The starting design is an 86-residue minibinder set against a probable transcriptional regulator of the AsnC family from the Terrabacteria group, possibly a single domain of that protein.

Target sequence: MITAFVLIRPRGNRVQALGEAIAELPQVAEVYSVTGPYDLVALVRLKDVEELDDVVTQGILSLEGVERTETLLAFRAYPRRLLDQGFALGQG

Starting design: SNPAAEEAGITPEEFAELLRRVQQGDEAAAERLEALLEANPNIRFFPRMFEAMLEDGNEIEDVAEHVGQIAEQNADRFGFKRKDDQ

Predicted structure:
Amino acid sequence: MITAFVLIRPRGNRVQALGEAIAELPQVAEVYSVTGPYDLVALVRLKDVEELDDVVTQGILSLEGVERTETLLAFRAYPRRLLDQGFALGQG
Amino acid sequence: SNPAAEEAGITPEEFAELLRRVQQGDEAAAERLEALLEANPNIRFFPRMFEAMLEDGNEIEDVAEHVGQIAEQNADRFGFKRKDDQ
């Protein structure tokens, strides 16, 4: 399982309605109300990273009144030591 | 002073350590976490994220480090105190 957080900016007065619709999506475990430039955060659990694009593009962005989204990756990132090795080609 | 302003003074690293201690049953940590979440609703998803990563089979120290890094990279967005502000 991979966990991600999607920040959602609703258009107009759609925050509550969008929060409810997003919570119905099968990959969405929880939805939070926040303040600032985004009003909603969705906690999503995924089988793989390809499902993230499906959830965001086909699930969330398809809902009426979504103005903008931004995804925060919450799965284990590659360790700094692996990136410092430069895709193995740089180290090798 | 405002309780929200005081609770917003936690760094990402301190917050991740707080979450780790809560997972280990530290009652004082749990009380502080509840106060932080009430003062700053924008971070209420981090404890759930911590739990989800543990359920995915990650070691608790690795989870704390990763959650701390996410919070640090987004400190302004979520209202964490930066280390340089101490």
């Amino acid at each position: 399982m991979i966990t991600a957080f999607v920040l959602i900016r609703p258009r107009g007065n759609r925050v509550q309605a969008l929060g409810e619709a997003i919570a119905e999506l099968p990959q969405v475990a929880e939805v939070y109300s926040v303040t600032g430039p985004y009003d909603l955060v969705a906690l999503v659990r995924l089988k793989d990273v390809e499902e993230l694009d499906d959830v965001v593009t086909q699930g969330i962005l398809s809902l009426e009144g979504v103005e903008r989204t931004e995804t925060l990756l919450a799965f284990r990132a590659y360790p700094r030591r692996l990136l410092d090795q430069g895709f193995a080609l740089g180290q090798g | 002073s405002n309780p929200a302003a005081e609770e917003a003074g936690i760094t990402p690293e301190e917050f991740a350590e707080l979450l780790r201690r809560v997972q280990q049953g530290d009652e004082a940590a749990a009380e502080r976490l509840e106060a932080l979440l009430e003062a700053n609703p924008n971070i209420r998803f981090f404890p759930r994220m911590f739990e989800a990563m543990l359920e995915d089979g990650n070691e608790i120290e690795d989870v704390a480090e990763h959650v701390g890094q996410i919070a640090e990279q987004n400190a302004d967005r979520f209202g964490f105190k930066r280390k340089d502000d101490q």

All structures and effects here are computed, coming from comparisons of modelled interfaces rather than from experiments.

The binder lays helices 3 and 4 across the target's strands. From helix 3, F45 rests on target F5, Y32 and V41, and M49 also touches F5, while R48 and D56 form salt bridges with target E30 and R45. From helix 4, H66 hydrogen-bonds to the backbone of target A74, R77 pairs with target E70, and F78 lies against target L72. Binder N42, in a loop, hydrogen-bonds to target T35.

## Design 1: P41Q and F45M

With P41Q and F45M, predicted affinity rises. Binder M45 covers the same target residues as the phenylalanine (F5, Y32 and V41), and binder M49 now reaches target A4. Loop position 41 has no lasting target contact with either side chain. Flexible methionine may fit this hydrophobic patch more easily than a rigid ring, though the swaps are not tested separately. Both carry forward.

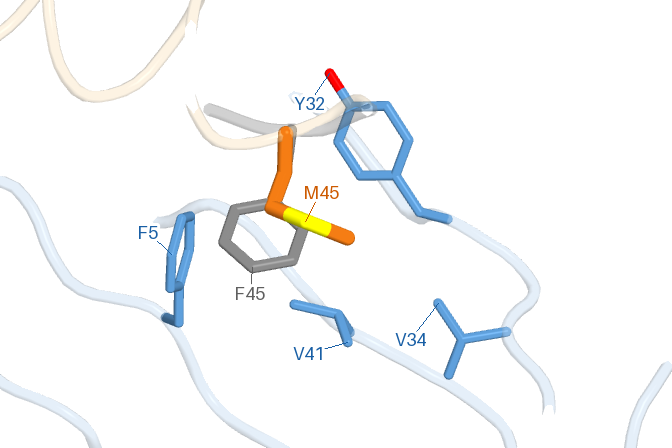
F45M beside target F5, Y32, V34 and V41, with the old side chain gray, the new one orange and target residues blue. Each close-up shows one of several predicted models, with close polar atoms joined by dashes; the discussion ignores those that don't recur across predictions.

## Design 2: E7K and H66Y

E7K and H66Y bring a predicted gain. In the running best, binder H66 lies against target F75, whereas Y66 contacts target A74 and hydrogen-bonds to the backbone of T3. Binder M53 moves onto T3, M49 and M53 leave A74, and binder E55 loses a salt bridge with target R45. Since binder position 7 stays off the interface, the tyrosine's longer reach is the likelier cause. Both swaps are kept.

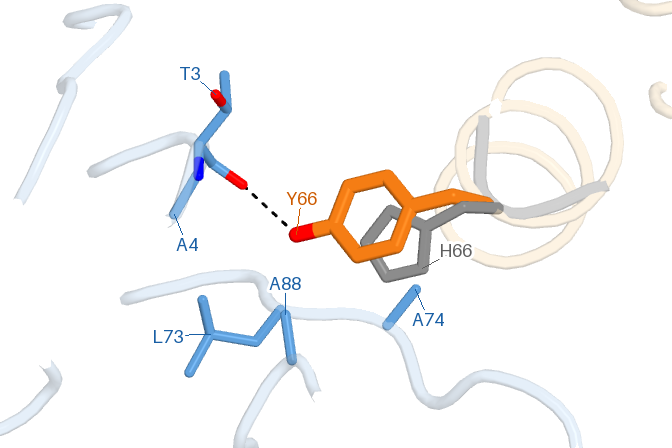
H66Y near target T3, A4, L73 and A74, with the old binder laid onto the new pose.

## Design 3: A52M and D56I

Predicted affinity falls sharply with A52M and D56I, and no reliable binding pose emerges. In the running best, the backbone of binder A52 hydrogen-bonds to target R45, while D56 forms a salt bridge with that arginine and touches target M1. Isoleucine cannot pair with a charge and methionine adds bulk, so either could be responsible. Neither is kept.

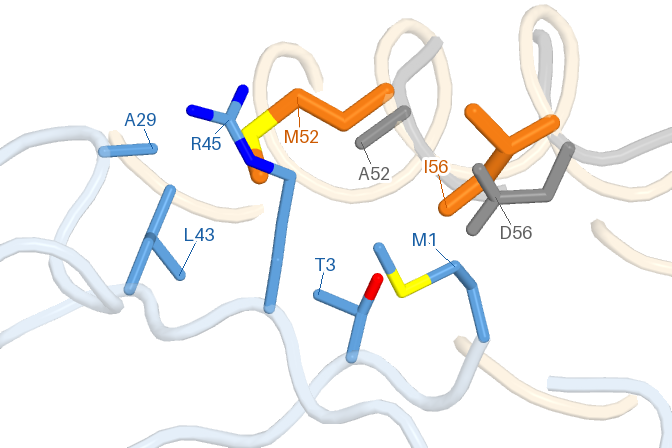
D56I and A52M beside target M1, T3, A29, L43 and R45.

## Design 4: M49Y and R77H

M49Y and R77H give a large predicted loss, leaving the binder's placement uncertain. Binder M49 sits among target T3, A4, F5 and L43, where a stiff, polar-tipped ring may not fit. Binder R77 lies on target L7 and pairs with E70, a role that the shorter, mostly neutral histidine is unlikely to fill. The running best stands.

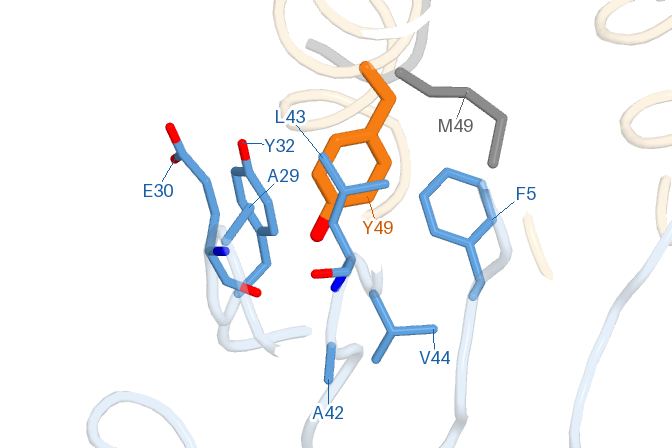
M49Y laid onto the earlier pose, near target F5, E30, Y32 and L43.

## Design 5: I70V and F78K

After I70V and F78K, predicted affinity drops steeply and the complex has no dependable pose. Binder I70 had contacted target F5 and A74, and F78 had covered target F5 and L72. Valine trims one hydrophobic side chain and lysine replaces the other with a charge, probably leaving this nonpolar surface poorly covered. Both are discarded.

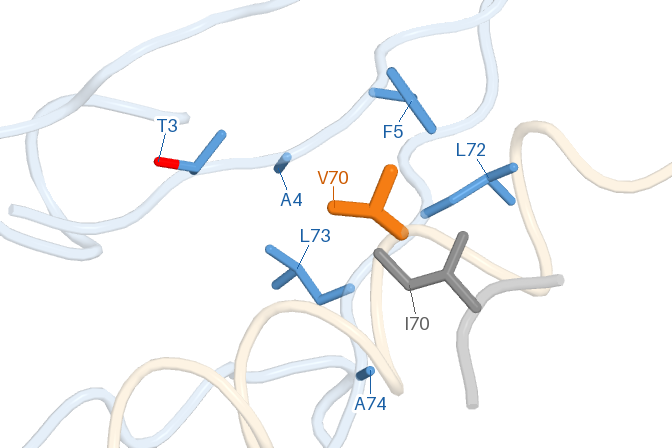
I70V laid onto the earlier pose, near target F5, L72, L73 and A74.

## Design 6: M45F and Y66N

The pair M45F and Y66N lowers predicted affinity. The restored binder F45 still meets target F5, Y32 and V41, but N66 only grazes target A74 and F75 and lacks the hydrogen bond to T3. The pose shifts: binder F46 leaves target F5, and M49 leaves T3 and A4. New contacts, including binder A52 on T3 and M53 on A74, apparently do not compensate. The running best is unchanged.

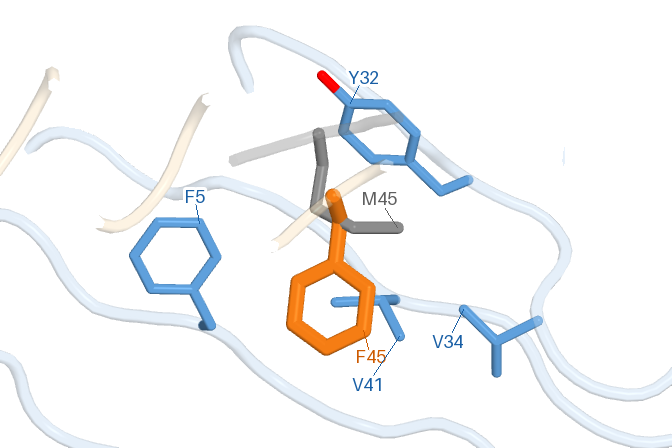
M45F beside target F5, Y32, V34 and V41.

## Design 7: F46I and Q73W

A large predicted loss follows F46I and Q73W, with no trustworthy pose. Binder F46 rests on target F5, and branched isoleucine may not reproduce that aromatic contact. Binder Q73 only brushes target A74, so tryptophan brings considerable bulk to a site that had contributed little. Neither swap is retained.

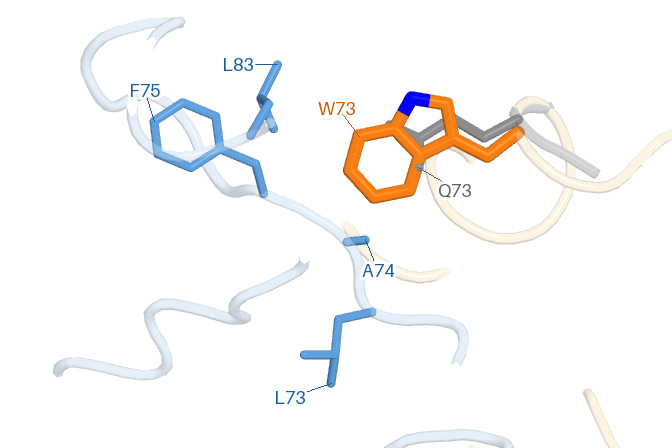
Q73W laid onto the earlier pose, near target L73, A74, F75 and L83.

## Design 8: N42Q and R77P

With N42Q and R77P, predicted affinity falls far below the running best, and docking becomes uncertain. Binder N42 touches target V34 and hydrogen-bonds to both the backbone and side chain of T35, a geometry that a longer amide may miss. Proline at binder position 77 removes the charge that paired with target E70 and may distort helix 4. Both are dropped.

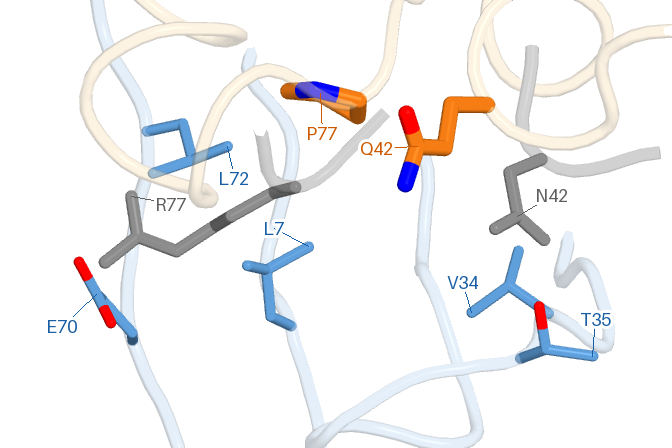
R77P and N42Q laid onto the earlier pose, near target L7, V34, T35, E70 and L72.

## Design 9: D56M and Y66L

D56M and Y66L produce a steep predicted loss and no settled pose. Methionine cannot replace the salt bridge from binder D56 to target R45, and leucine has no hydroxyl to offer the target T3 backbone. The result suggests that these sites need polar groups, although the swaps' separate effects are unknown. The running best stays.

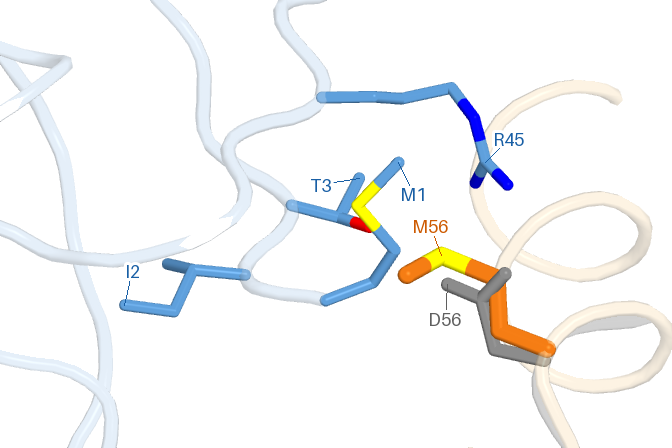
D56M laid onto the earlier pose, near target M1, I2, T3 and R45.

## Design 10: R48L and F78H

Predicted affinity falls heavily on making R48L and F78H, and the binder is not placed reliably. Binder R48 lies along target E30 and Y32 and pairs with the glutamate, which leucine cannot do. Histidine keeps a ring at binder position 78 but is smaller and more polar, plausibly a poorer match for target F5 and L72. Neither carries forward.

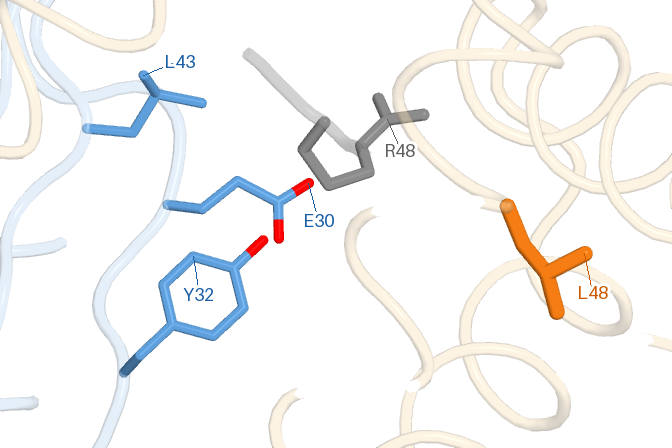
R48L laid onto the earlier pose, near target E30, Y32 and L43.

## Design 11: M53K and D56S

The swaps M53K and D56S cause a large predicted loss, without a credible pose. Binder M53 had rested on target T3, and D56 had paired with target R45. Adding lysine while removing aspartate makes this stretch of helix 3 more positive, which may repel that arginine. Both are set aside.

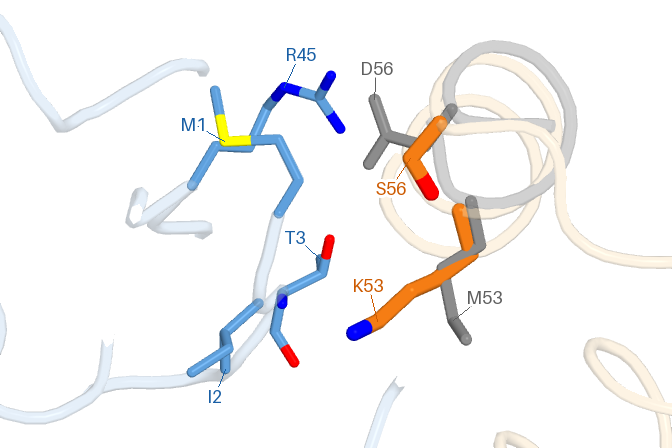
D56S and M53K laid onto the earlier pose, near target M1, I2, T3 and R45.

## Design 12: R44Y and R48D

For R44Y and R48D, predicted affinity is far lower and the pose is unresolved. Both binder arginines lie against target Y32 in the running best, and R48 also pairs with target E30. Aspartate would turn that attraction into repulsion, a plausible cause, though the tyrosine may contribute. The running best holds.

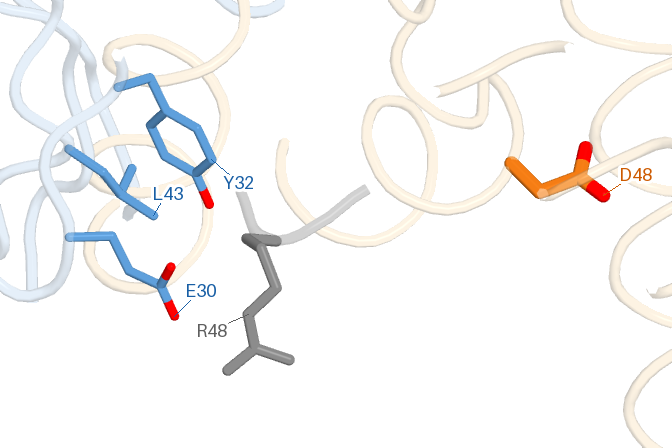
R48D laid onto the earlier pose, near target E30, Y32 and L43.

## Design 13: A52M and D62E

Combining A52M with D62E raises predicted affinity. Where binder A52 offered a backbone hydrogen bond to target R45, M52 nestles against target A29, L43 and R45, and binder E55 regains its salt bridge with R45. Binder position 62 makes no persistent contact either way, so added hydrophobic packing is the likelier explanation. This also points to D56I as the liability in design 3. Both swaps join the running best.

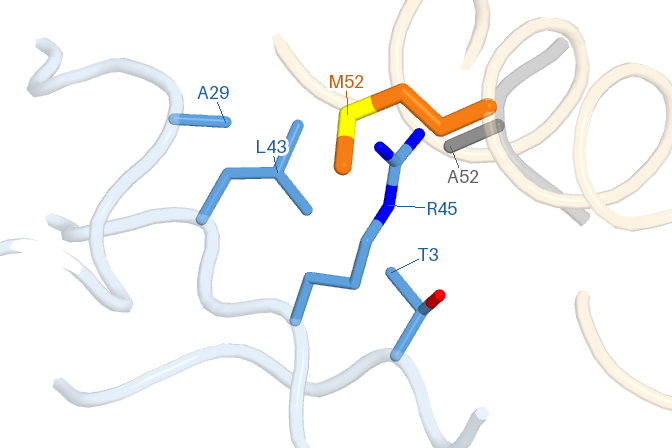
A52M beside target T3, A29, L43 and R45.

## Design 14: M45K and F46M

M45K and F46M sharply reduce predicted affinity, and no convincing pose remains. Lysine at binder position 45 would press a charge into the hydrophobic patch of target F5, Y32 and V41. Methionine at position 46 gives up the ring that lay against F5, so the pair probably weakens neighbouring parts of the same core. Neither is adopted.

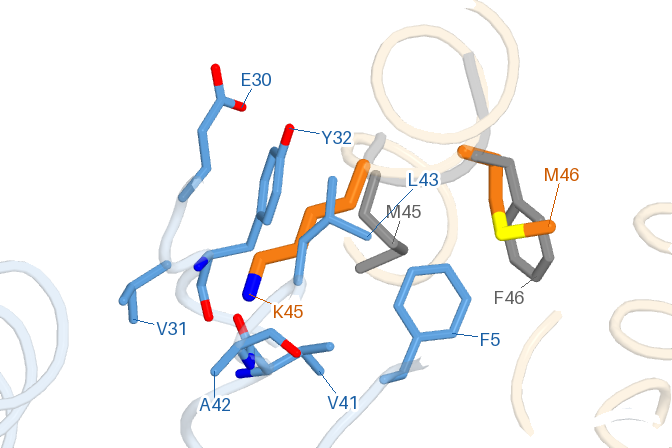
M45K and F46M laid onto the earlier pose, near target F5, Y32, V41 and L43.

## Design 15: Q69M and N74D

Q69M and N74D lead to a large predicted loss. Binder Q69 had skimmed target A74, F75 and R76, and M69 merely skims target Y78. Binder D74 loses the asparagine's contact with target L72, perhaps because a charge is unwelcome beside leucine. The pose shifts, costing binder M49 its contacts with target T3 and A4, and Y66 its hydrogen bond, although D56 now bonds to T3. Both swaps are rejected.

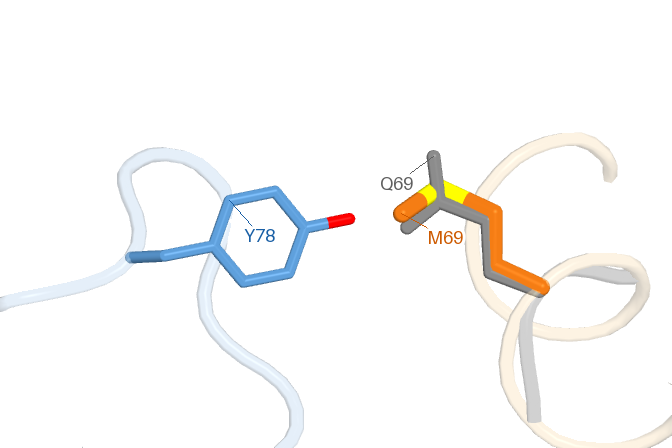
Q69M near target Y78, with the old binder laid onto the new pose.

## Design 16: E65P and I70L

Predicted affinity is essentially unchanged by E65P and I70L. Binder L70 keeps the isoleucine's contacts with target F5 and A74 and adds L72 and L73, while position 65 has no stable contact before or after. The site seems to accept a hydrophobic residue of the same size, but broader contact brings no evident benefit in this pair. The running best is retained.

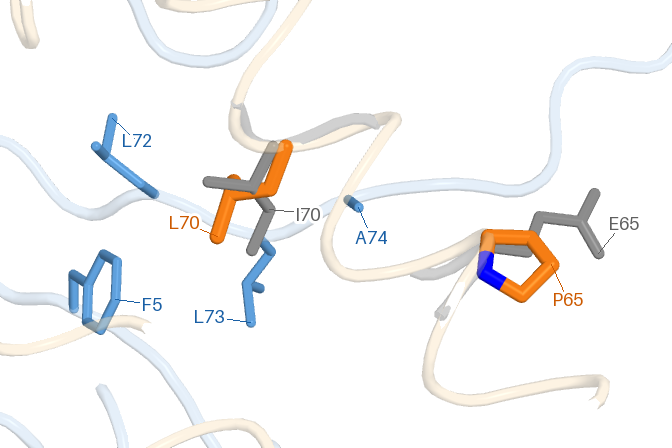
I70L and E65P with target F5, L72, L73 and A74, the old binder laid onto the new pose.

## Design 17: M45F and Y66N

Repeated on the running best that now carries M52, M45F and Y66N again give a predicted loss. Binder F45 adds target L43 to its contacts, but N66 gives up target T3 and A74 and only grazes F75. As in design 6, the pose moves, pulling binder F46 off target F5 and M49 off T3 and A4, while binder M52 and D56 now meet T3. The recurrence suggests that M45, Y66 or both help seat helix 3, and both stay.

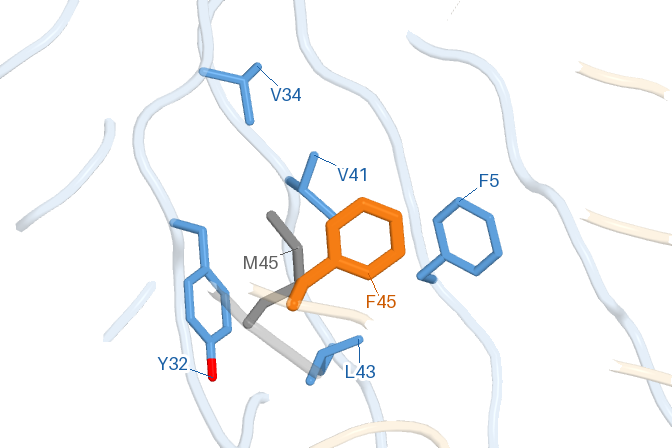
M45F beside target F5, Y32, V34, V41 and L43.

## Design 18: F46Y and D56Y

With F46Y and D56Y, the predicted loss is large and the binding mode uncertain. Tyrosine at binder position 46 adds a hydroxyl to the ring that meets nonpolar target F5. At position 56 it replaces the charge paired with target R45 with a bulky neutral group. Either could disturb the fit, and neither is kept.

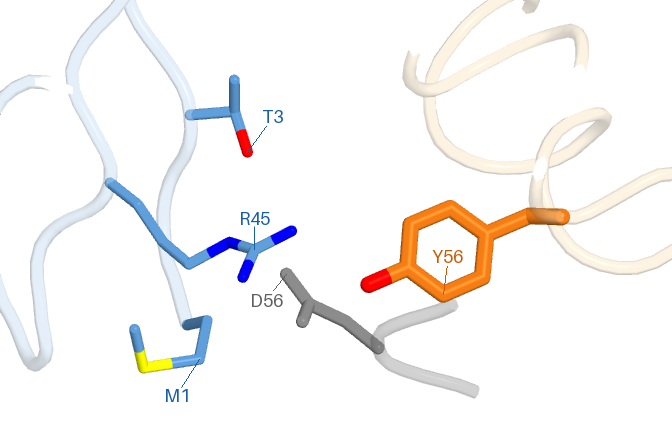
D56Y laid onto the earlier pose, near target M1, T3 and R45.

## Design 19: P3V and A4P

P3V and A4P yield a predicted gain. Both lie in the binder's N-terminal loop and make no sustained target contact before or after. Binder I70 picks up target L73, but the contacts do not explain how the swaps help. Both carry forward.

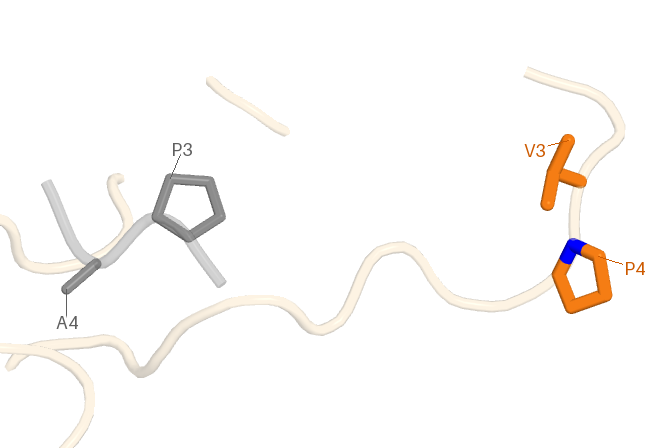
P3V and A4P with the old binder laid onto the new pose and no target residue close enough to draw.

## The resulting binder

Design 19 is the best overall, with a confidently modelled interface and predicted affinity far above that of the start. It carries P3V, A4P, E7K, P41Q, F45M, A52M, D62E and H66Y.

Final sequence: SNVPAEKAGITPEEFAELLRRVQQGDEAAAERLEALLEANQNIRMFPRMFEMMLEDGNEIEEVAEYVGQIAEQNADRFGFKRKDDQ

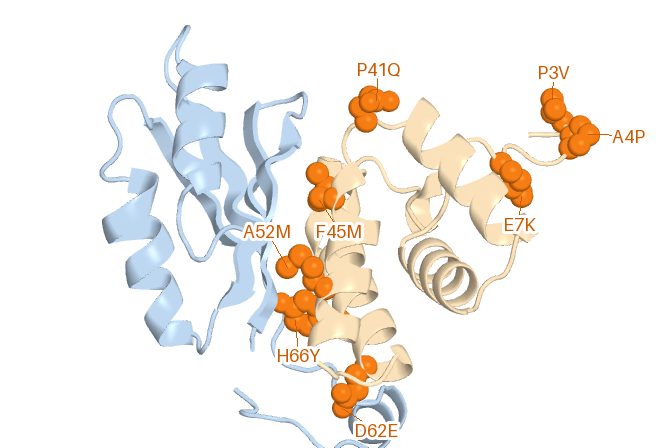
The whole final complex, with the target pale blue, the binder pale orange and side chains that differ from the start as orange spheres.

## What the target wants

Because swaps come in pairs, preferences at single positions remain inferences. The predictions favor a hydrophobic core over the target's strands. Binder M45, F46, M49 and I70 surround target F5, M52 covers target A29 and L43, M53 rests on target T3, and F78 covers target L72. Methionine appears to suit binder positions 45, 49 and 52, phenylalanine 46 and 78, and isoleucine or leucine 70.

Around that core, the predictions favor matched polar partners: binder R48 for target E30, D56 for target R45, and R77 for target E70. Binder N42 hydrogen-bonds to target T35 and Y66 to the target T3 backbone, while R44 lies on target Y32 and a neutral N74 on target L72.

They disfavor charges in the core, shortening Y66, and removing or reversing a salt bridge at binder position 48, 56 or 77. Every design that replaces D56 shows a large predicted loss, whether the new residue is hydrophobic, small and polar, or aromatic.